The target was an HTH hxlR-type domain-containing protein, with this sequence: MERSYQLDCPVARTLNLIGERWTLLILRDFFIKGEVQRFGDLEASLSGITPALLSARLKDLENNNLIVRRLYSEHPPRMEYRLTSLGKSLGPILKTVREWGLKHTRR

The starting antibody Fv, numbered sequentially along each chain, was: VH: QVQLVQSGAEVKKPGASVKVSCRASGYTFTYDEIHWVRQAPGQGLEWMGWSFPGSGIVNYTQKFQGRVTLTTDTSINTAYMELSRLRPDDTAVYYCARRIERKPGISGFDPWGQGTLVTVSS VL: QSVLTQPPSASGSPGQSVTISCTGTSNDIGSYSNRSWYQHHPGKAPKLMIYEVKKRPSGVPDRFSGSKSGNTASLTVSGLQAEDEADYYCNSWFFFTEYVFGGGTKLTVL

Co-folded model of the target and the binder:
């Protein structure tokens, strides 16, 4: 699946990677709750996301080399996800989003 | 088999810069991160930042932003940490360490270089 | 000073078990699910003992174990031996982009 803005600018290219609904909140969990996350942990944290949508978002993040999937249990086989170095480089962006929210938004 | 070998000890005056090298062997240098950690005398370990030789991504703690430069030279499998505007409290042993990024496996720092003592004194 | 708090010292006699704690701060500062532990003998490089809370790298004896409850990770050294006398540091992913070490714990074998 391709998401593409027709704009050739760095902001548009970045949004093609992280601009879908839920994607930044999934990344937030990697940055706040731990660089390794499991599907069930993300599902529980992100109230209202469907399993199908969470799966699609994780596949997109993996295809864009922002996370990798790995086997953490052989019996039964179980999978977890880890931020790549590229994924970790989004940290300052997410930190700034949080700081802006703290200053300018209300609960 | 996997080794990180660092440059030798340095003595510097306040205001100078130091550049510590970290040569990697035994693995594909561009696949994994190089992190830098220091320990001042009588102090604990302090994480400084990382570089990813595969793409040139770098990240630093806020404390060192503006004074530290992390670079890599993939032609000789070597990472560098340069710290500028040195002060006496920058006296420390500086370590490089690998963090595996592209293979399933260890997510900690392993191995570490032997350390490089940098002494800043007038 | 560090956001990961460790006791400054711990001790035990040979053959005993010792547990070293590493406690993080509130939820707003992040998750501590990715805790690692490093052994540091003076004059040597630090050595990874535990990663991802409880996993041991190859070559680390099984008398070193890790656990976590809430914001507190623990390193337990059972069957204490003289060579276990060292400084022990916990480390965690912290607040978006940083790795942070605890202040360290000097383990003395009596």
């Amino acid at each position: 699946m391709e998401r593409s803005y027709q704009l050739d600018c760095p902001v548009a290219r970045t949004l093609n990677l992280i601009g879908e609904r839920w994607t930044l909140l999934i990344l937030r969990d990697f940055f706040i709750k731990g660089e390794v996350q499991r599907f069930g942990d993300l599902e529980a944290s992100l109230s209202g996301i469907t399993p199908a949508l969470l799966s699609a978002r994780l596949k997109d993040l993996e295809n864009n080399n922002l996370i990798v999937r790995r086997l953490y249990s052989e019996h039964p086989p179980r999978m977890e996800y880890r931020l790549t170095s590229l994924g970790k480089s989004l940290g300052p962006i997410l930190k700034t989003v949080r700081e802006w929210g703290l200053k300018h938004t209300r609960r | 088999q996997v080794q990180l070998v660092q440059s030798g000890a340095e003595v510097k005056k306040p205001g100078a810069s130091v550049k510590v090298s970290c040569r990697a062997s035994g693995y594909t240098f561009t696949y994994d991160e190089i992190h830098w950690v220091r320990q001042a005398p009588g102090q604990g370990l302090e994480w400084m930042g990382w570089s990813f030789p595969g793409s040139g991504i770098v990240n630093y703690t806020q404390k060192f932003q503006g004074r530290v430069t992390l670079t890599t030279d993939t032609s000789i499998n070597t990472a560098y940490m340069e710290l500028s505007r040195l002060r006496p409290d920058d006296t420390a042993v500086y370590y490089c360490a690998r963090r595996i990024e592209r293979k399933p496996g260890i997510s900690g720092f392993d191995p570490w270089g032997q350390g490089t003592l940098v002494t800043v004194s007038s | 000073q560090s956001v990961l708090t460790q006791p400054p010292s711990a001790s035990g006699s040979p053959g005993q078990s010792v547990t070293i704690s590493c406690t993080g701060t509130s939820n707003d500062i992040g998750s501590y699910s990715n805790r690692s532990w490093y052994q540091h003998h003076p004059g040597k490089a630090p050595k990874l003992m535990i990663y991802e809370v409880k996993k041991r790298p190859s070559g680390v004896p099984d008398r070193f174990s890790g656990s976590k409850s809430g914001n507190t990770a623990s390193l337990t050294v059972s069957g204490l031996q003289a060579e276990d006398e060292a400084d022990y540091y916990c480390n965690s992913w912290f607040f978006f982009t940083e790795y942070v070490f605890g202040g360290g714990t000097k383990l003395t074998v009596l």

All structures and effects were computed, with outcomes judged by interface scores, and none was measured in an experiment.

The first step changed heavy-chain E to H at position 101 and light-chain Y to D at position 99. The result was far inferior by the score to the starting design, which remained the reference, meaning the best design so far. Heavy-chain E101 had rested against target T84 and S85 and hydrogen-bonded to the S85 backbone, while light-chain Y99 had hydrogen-bonded to target E35 and K88. The variant could not be placed reliably on the target, so its contacts were unknown. Aspartate may have been too short to replace the tyrosine's bonds.

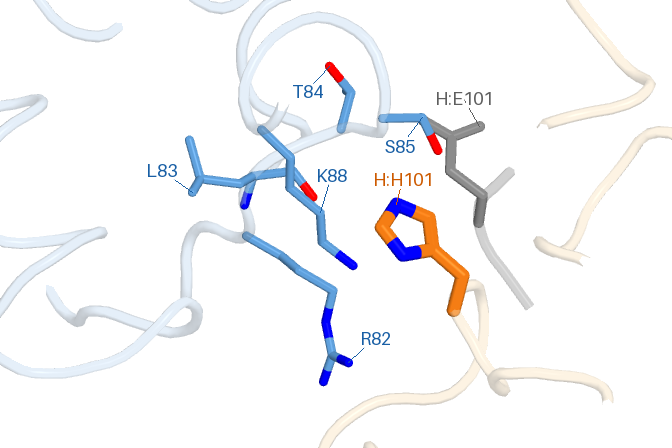
Heavy-chain E to H at position 101 near target T84, S85 and K88, with the old side chain gray, the new one orange and target residues blue. Dashes in these pictures mark polar contacts in a single prediction; a bond that most other predictions lack is treated as absent in the text.

The second step paired light-chain N to I at position 27 with light-chain Y to R at position 99. By the score this was also far inferior, and no dependable binding arrangement emerged. Light-chain N27 had made no stable contact with the target, so suspicion fell on the loss of Y99, whose rigid ring and hydroxyl a flexible, charged arginine would imitate poorly.

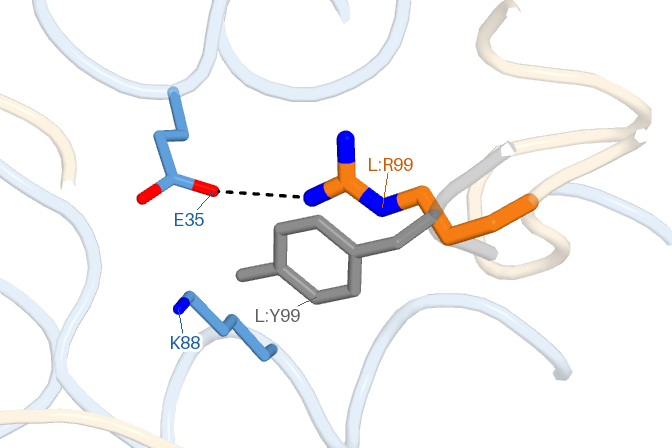
Light-chain Y to R at position 99, beside target E35 and K88.

Next came heavy-chain G to L at position 105 and light-chain I to V at position 29. This design was superior by the score and became the reference, carrying both substitutions forward. The glycine, in CDR-H3, had hydrogen-bonded to target R70 through its backbone, whereas the leucine lay against target R70 and R82. Arginine has a hydrocarbon stem that can accommodate a nonpolar neighbor, which plausibly explained the gain. Light-chain position 29 had no consistent contact before or after, though its contribution was not tested separately.

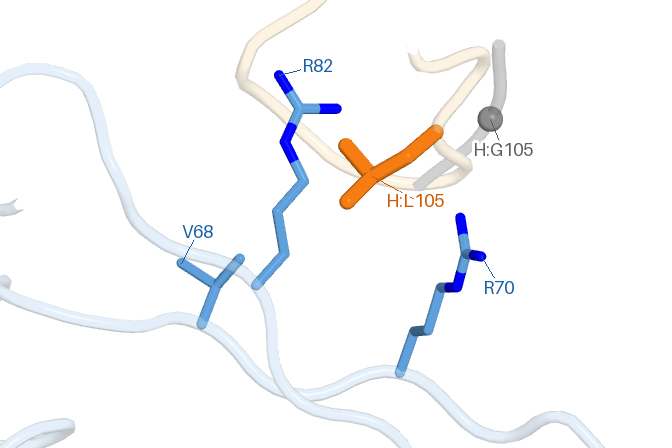
Heavy-chain G to L at position 105, with target V68, R70 and R82.

The fourth step made two light-chain substitutions, Y to P at position 32 and F to N at position 96. The score rated it far inferior to the new reference. In CDR-L3, F96 had covered a helical patch formed by target F31, I32, G91, L94, K95 and R98. The asparagine instead met target F31, L83 and K88, and heavy-chain E101 lost its contacts with target T84 and the S85 backbone. A small amide probably could not fill the ring's place, letting the antibody shift. Light-chain position 32 lacked stable contacts in both designs, but proline might have altered its loop.

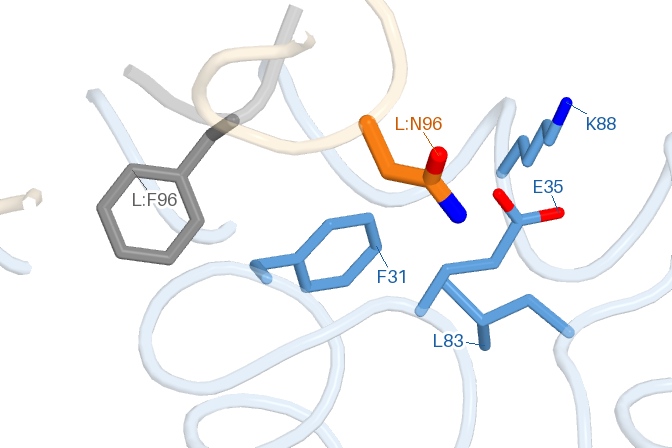
Light-chain F to N at position 96 near target F31, L83 and K88, with the old binder overlaid on the new pose.

In the fifth step, the light chain received F to L at position 95 and F to L at position 96. The pair was inferior by the score. Light-chain F95 had leaned on target K95, which L95 only grazed, and L96 retained just target F31 and K95 from the broad patch. Being hydrophobic was apparently not enough, as this surface seemed to suit the breadth of an aromatic ring.

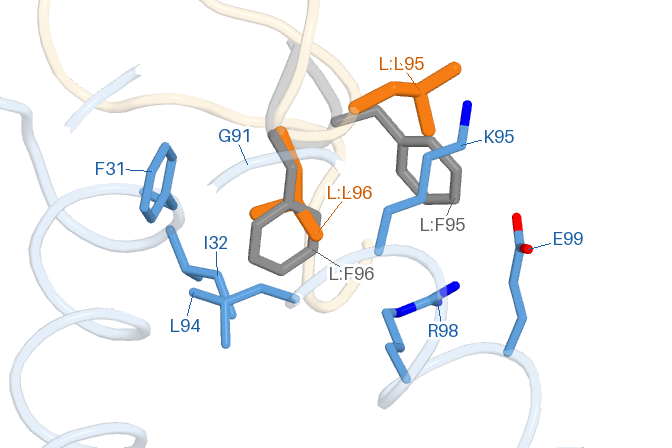
Light-chain F to L at positions 95 and 96, facing target F31, I32, L94, K95 and R98.

Heavy-chain I to Q at position 100 was then combined with light-chain Y to H at position 99, giving a design far inferior by the score. Neither new residue held a steady contact. The isoleucine's backbone hydrogen bond to target R82 and the tyrosine's bond to target K88 both vanished. Farther away, heavy-chain E101 lost a hydrogen bond to target S85, and light-chain E52 lost its salt bridge to target R70. Histidine kept a ring but may have lacked tyrosine's reach.

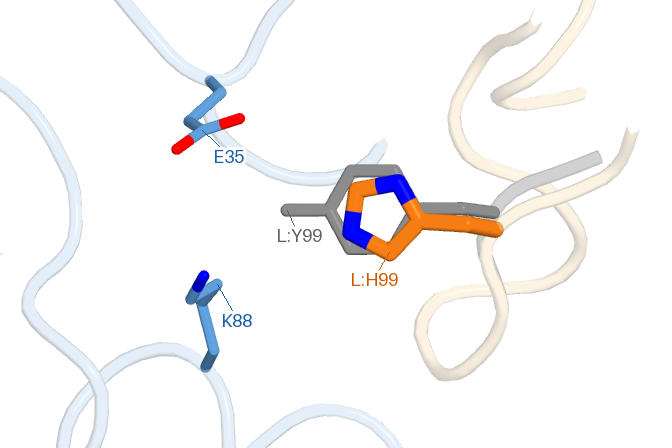
Light-chain Y to H at position 99, with target E35 and K88.

The seventh step introduced Y to W at position 32 and T to L at position 97, both in the light chain. It proved inferior by the score. The tryptophan, like the tyrosine, found no lasting contact, while position 97 moved from target P92 to F31 and K88. Heavy-chain E101 left target T84 and S85, gaining a salt bridge to target K88 but approaching the negative charge of E35. Heavy-chain I57 also picked up target S89. These new contacts seemed not to repay the rearrangement.

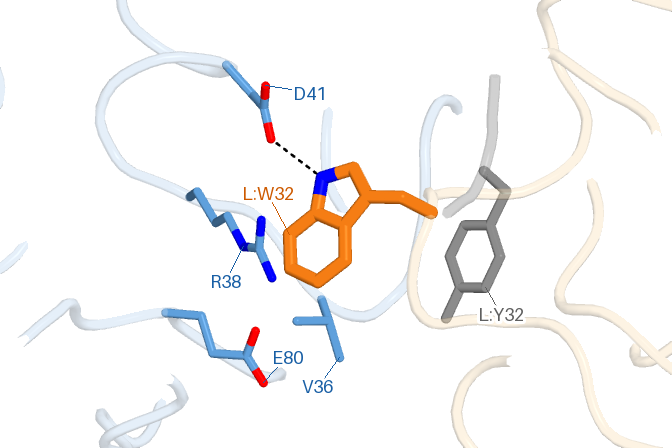
Light-chain Y to W at position 32 with target V36, R38, D41 and E80, the old binder being superimposed on the new pose.

The eighth step changed heavy-chain I to V at position 106 and light-chain F to L at position 96. This combination was far inferior by the score and yielded no trustworthy model of the complex. The isoleucine had only brushed target R82, making the lost phenylalanine ring the more obvious suspect. The contacts did not explain why this design fell further than the earlier one containing light-chain L96.

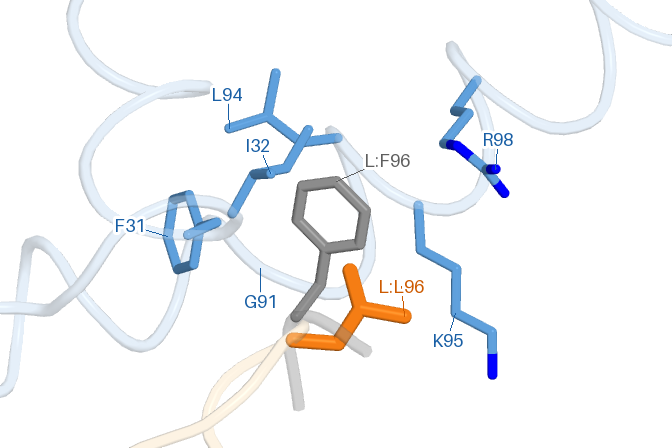
Light-chain F to L at position 96, among target F31, I32, G91, L94, K95 and R98.

With heavy-chain R to S at position 99 and light-chain T to N at position 97, the ninth step was inferior by the score. The arginine had formed a salt bridge with target E35 while sitting near the positive charges of target R82 and K88. Serine removed both the attraction and the repulsion, and scarcely reached R82. The asparagine traded threonine's contact with target P92 for contact with K88, including a hydrogen bond to its backbone. Leaving either E35 or P92 could have been the cost.

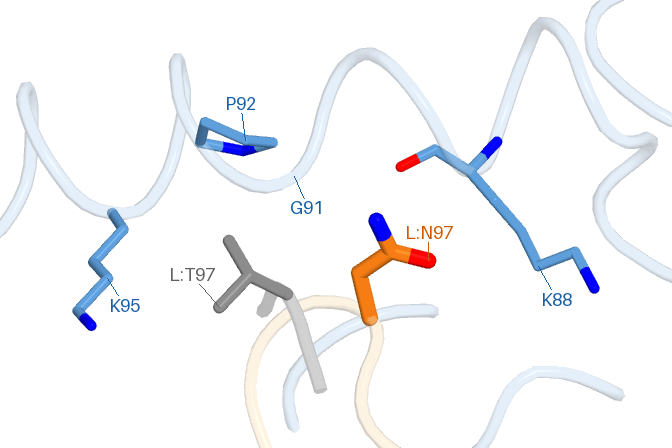
Light-chain T to N at position 97, near target K88, G91, P92 and K95.

The tenth step brought heavy-chain E to Q at position 33 and light-chain Y to D at position 99. It came out far inferior by the score, with its placement on the target uncertain. Heavy-chain E33 had hydrogen-bonded to target S85 and formed a salt bridge with target K88, which neutral glutamine cannot make. Since the tyrosine had also bonded to K88, both substitutions probably deprived the same lysine of partners.

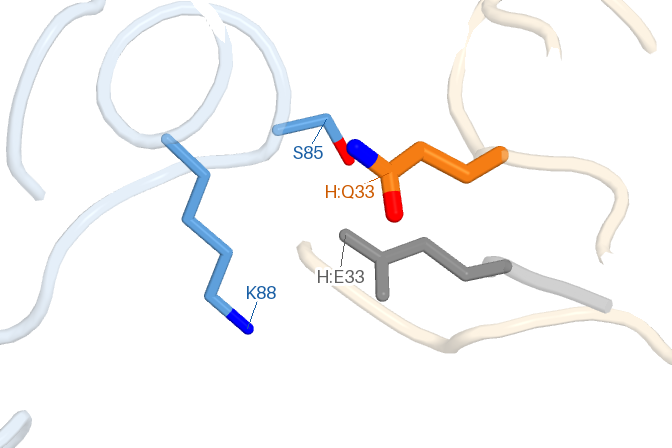
Heavy-chain E to Q at position 33, beside target S85 and K88.

Light-chain S to Q at position 33 and light-chain T to R at position 97 followed, and the score judged them inferior. Glutamine made glancing contact with target K33, where the reference's serine had no steady hold. Arginine left target P92 for F31 and K88 and hydrogen-bonded to the K88 backbone. Leucine, asparagine and arginine had thus all drawn position 97 away from P92, suggesting that compact threonine fitted best.

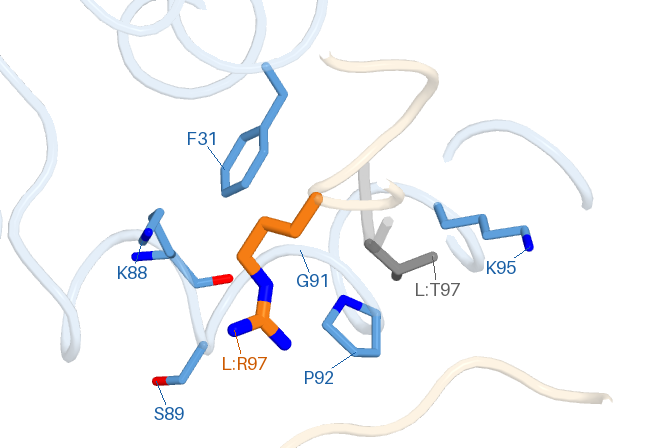
Light-chain T to R at position 97, with target F31, K88 and P92.

The twelfth step combined heavy-chain I to E at position 100 with light-chain F to Y at position 96. Superior by the score, it became the reference with both substitutions retained. Tyrosine preserved the ring's contacts with target F31, I32, G91, L94, K95 and R98. Light-chain Y32 also began to touch target I32 and hydrogen-bond to the backbone of target F30. The glutamate only skimmed target R82, where isoleucine had made a backbone hydrogen bond. Its charge may have suited that arginine, but neither substitution could be credited alone.

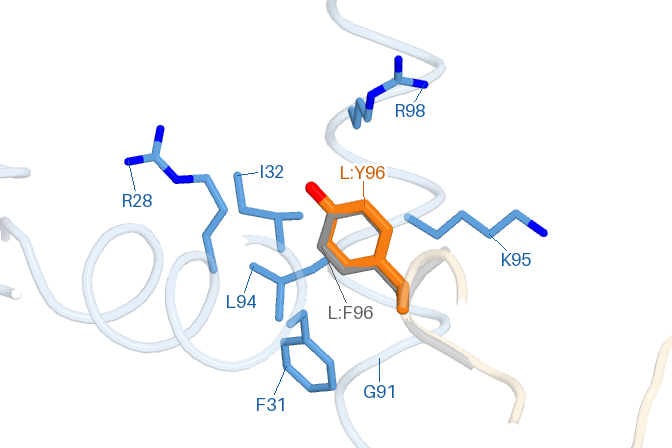
Light-chain F to Y at position 96, among target F31, I32, L94, K95 and R98.

The light chain then received E to N at position 52 and Y to K at position 96. The outcome was far inferior by the score, and the complex could not be modelled with confidence. Asparagine lacked the charge behind E52's salt bridge to target R70. Lysine would have replaced a broad ring with a positive charge near target K95 and R98, a likely mismatch.

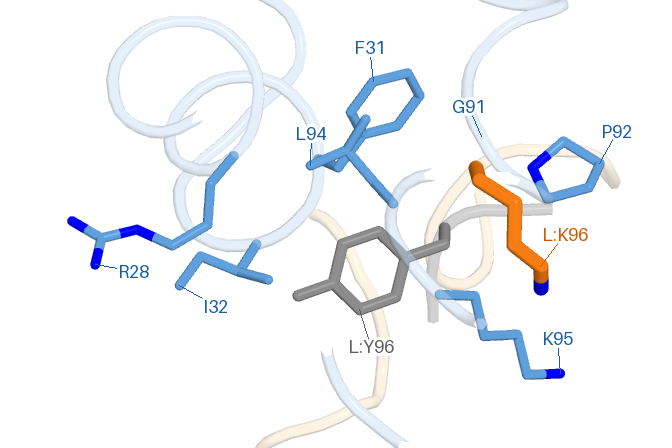
Light-chain Y to K at position 96, near target R28, F31, I32, L94 and K95.

In the fourteenth step, light-chain E to S at position 52 accompanied light-chain F to M at position 95. By the score, the design was inferior. Serine gave up the salt bridge to target R70, though it also removed a negative charge near target E80. Methionine only grazed target K95 and R98, against which the phenylalanine had rested. Light-chain D28 gained a salt bridge to target R98 and light-chain T97 reached target G91, but light-chain Y32 lost its bond to the target F30 backbone.

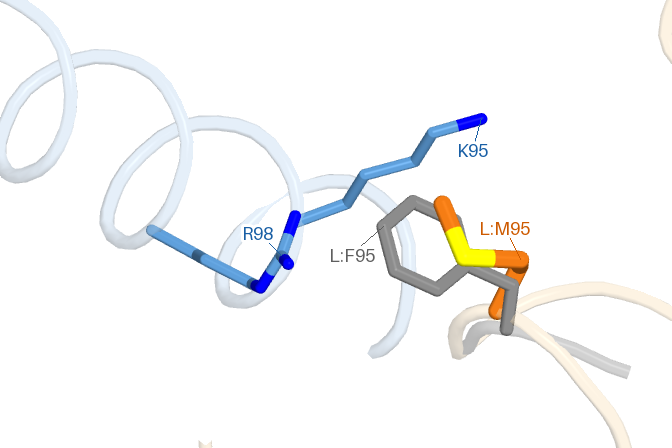
Light-chain F to M at position 95, beside target K95 and R98.

The fifteenth step repeated light-chain F to M at position 95, now with light-chain Y to K at position 99, and was far inferior by the score. Methionine behaved as before, and the same light-chain D28 and T97 contacts appeared. Lysine formed a salt bridge with target E35 in place of tyrosine's hydrogen bond to target K88, while light-chain Y32 lost its contacts with target F30, G34 and E35. The deeper drop pointed toward position 99 and showed that a new salt bridge need not improve a design.

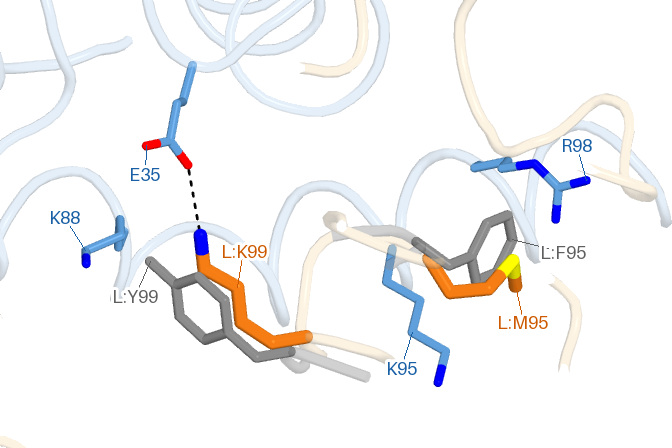
Light-chain F to M at position 95 and Y to K at position 99, with target E35, K88, K95 and R98.

The sixteenth step changed heavy-chain R to Y at position 99 and light-chain F to N at position 95. This pair was superior by the score and was kept. Tyrosine replaced the salt bridge to target E35 with a hydrogen bond and close packing, without placing a positive charge near target R82 and K88. Serine had also removed that charge but lost E35, which may explain their different fates. Asparagine kept contact with target K95 but not R98, so a ring at light-chain position 95 was dispensable in this combination.

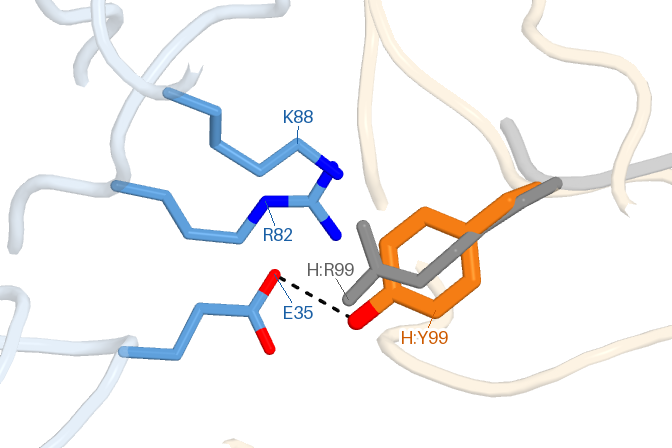
Heavy-chain R to Y at position 99, near target E35, R82 and K88.

The best design carried heavy-chain Y99, E100 and L105 with light-chain V29, N95 and Y96. It was far superior to the start by the score, and its interface was predicted with confidence. Its sequence was: VH: QVQLVQSGAEVKKPGASVKVSCRASGYTFTYDEIHWVRQAPGQGLEWMGWSFPGSGIVNYTQKFQGRVTLTTDTSINTAYMELSRLRPDDTAVYYCARYEERKPLISGFDPWGQGTLVTVSS VL: QSVLTQPPSASGSPGQSVTISCTGTSNDVGSYSNRSWYQHHPGKAPKLMIYEVKKRPSGVPDRFSGSKSGNTASLTVSGLQAEDEADYYCNSWFNYTEYVFGGGTKLTVL

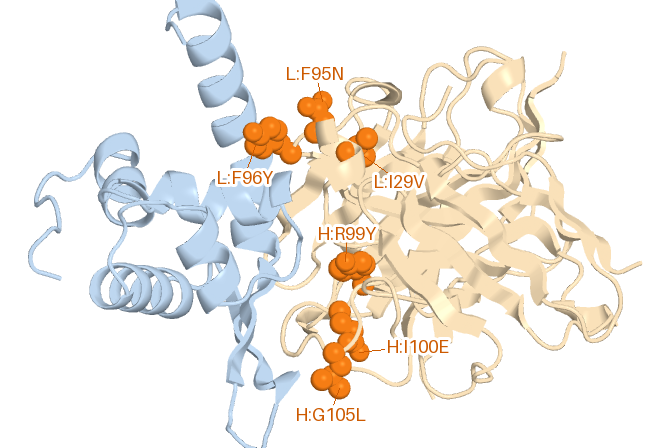
The whole final complex, with the target pale blue, the antibody pale orange and side chains that differ from the start as orange spheres.

Because substitutions came in pairs, preferences at single positions remained inferences. The predictions favored an aromatic ring at light-chain 96 over the target patch around F31, I32 and L94, with a compact threonine at light-chain 97 against target P92. Around target K88 and S85, they favored tyrosine at light-chain 99 and glutamates at heavy-chain 33 and 101, alongside the unchanged rings of heavy-chain W50 and F52 and light-chain W93. Target E35 was best served by neutral tyrosine at heavy-chain 99, with light-chain Y32 bonding to the nearby target backbone. Target R70 and R82 suited leucine at heavy-chain 105 and acidic side chains at light-chain 52 and heavy-chain 100. The predictions disfavored nonaromatic residues at light-chain 96, longer ones at light-chain 97, neutralizing the acidic partners of target R70 and K88, and every tested replacement of light-chain Y99.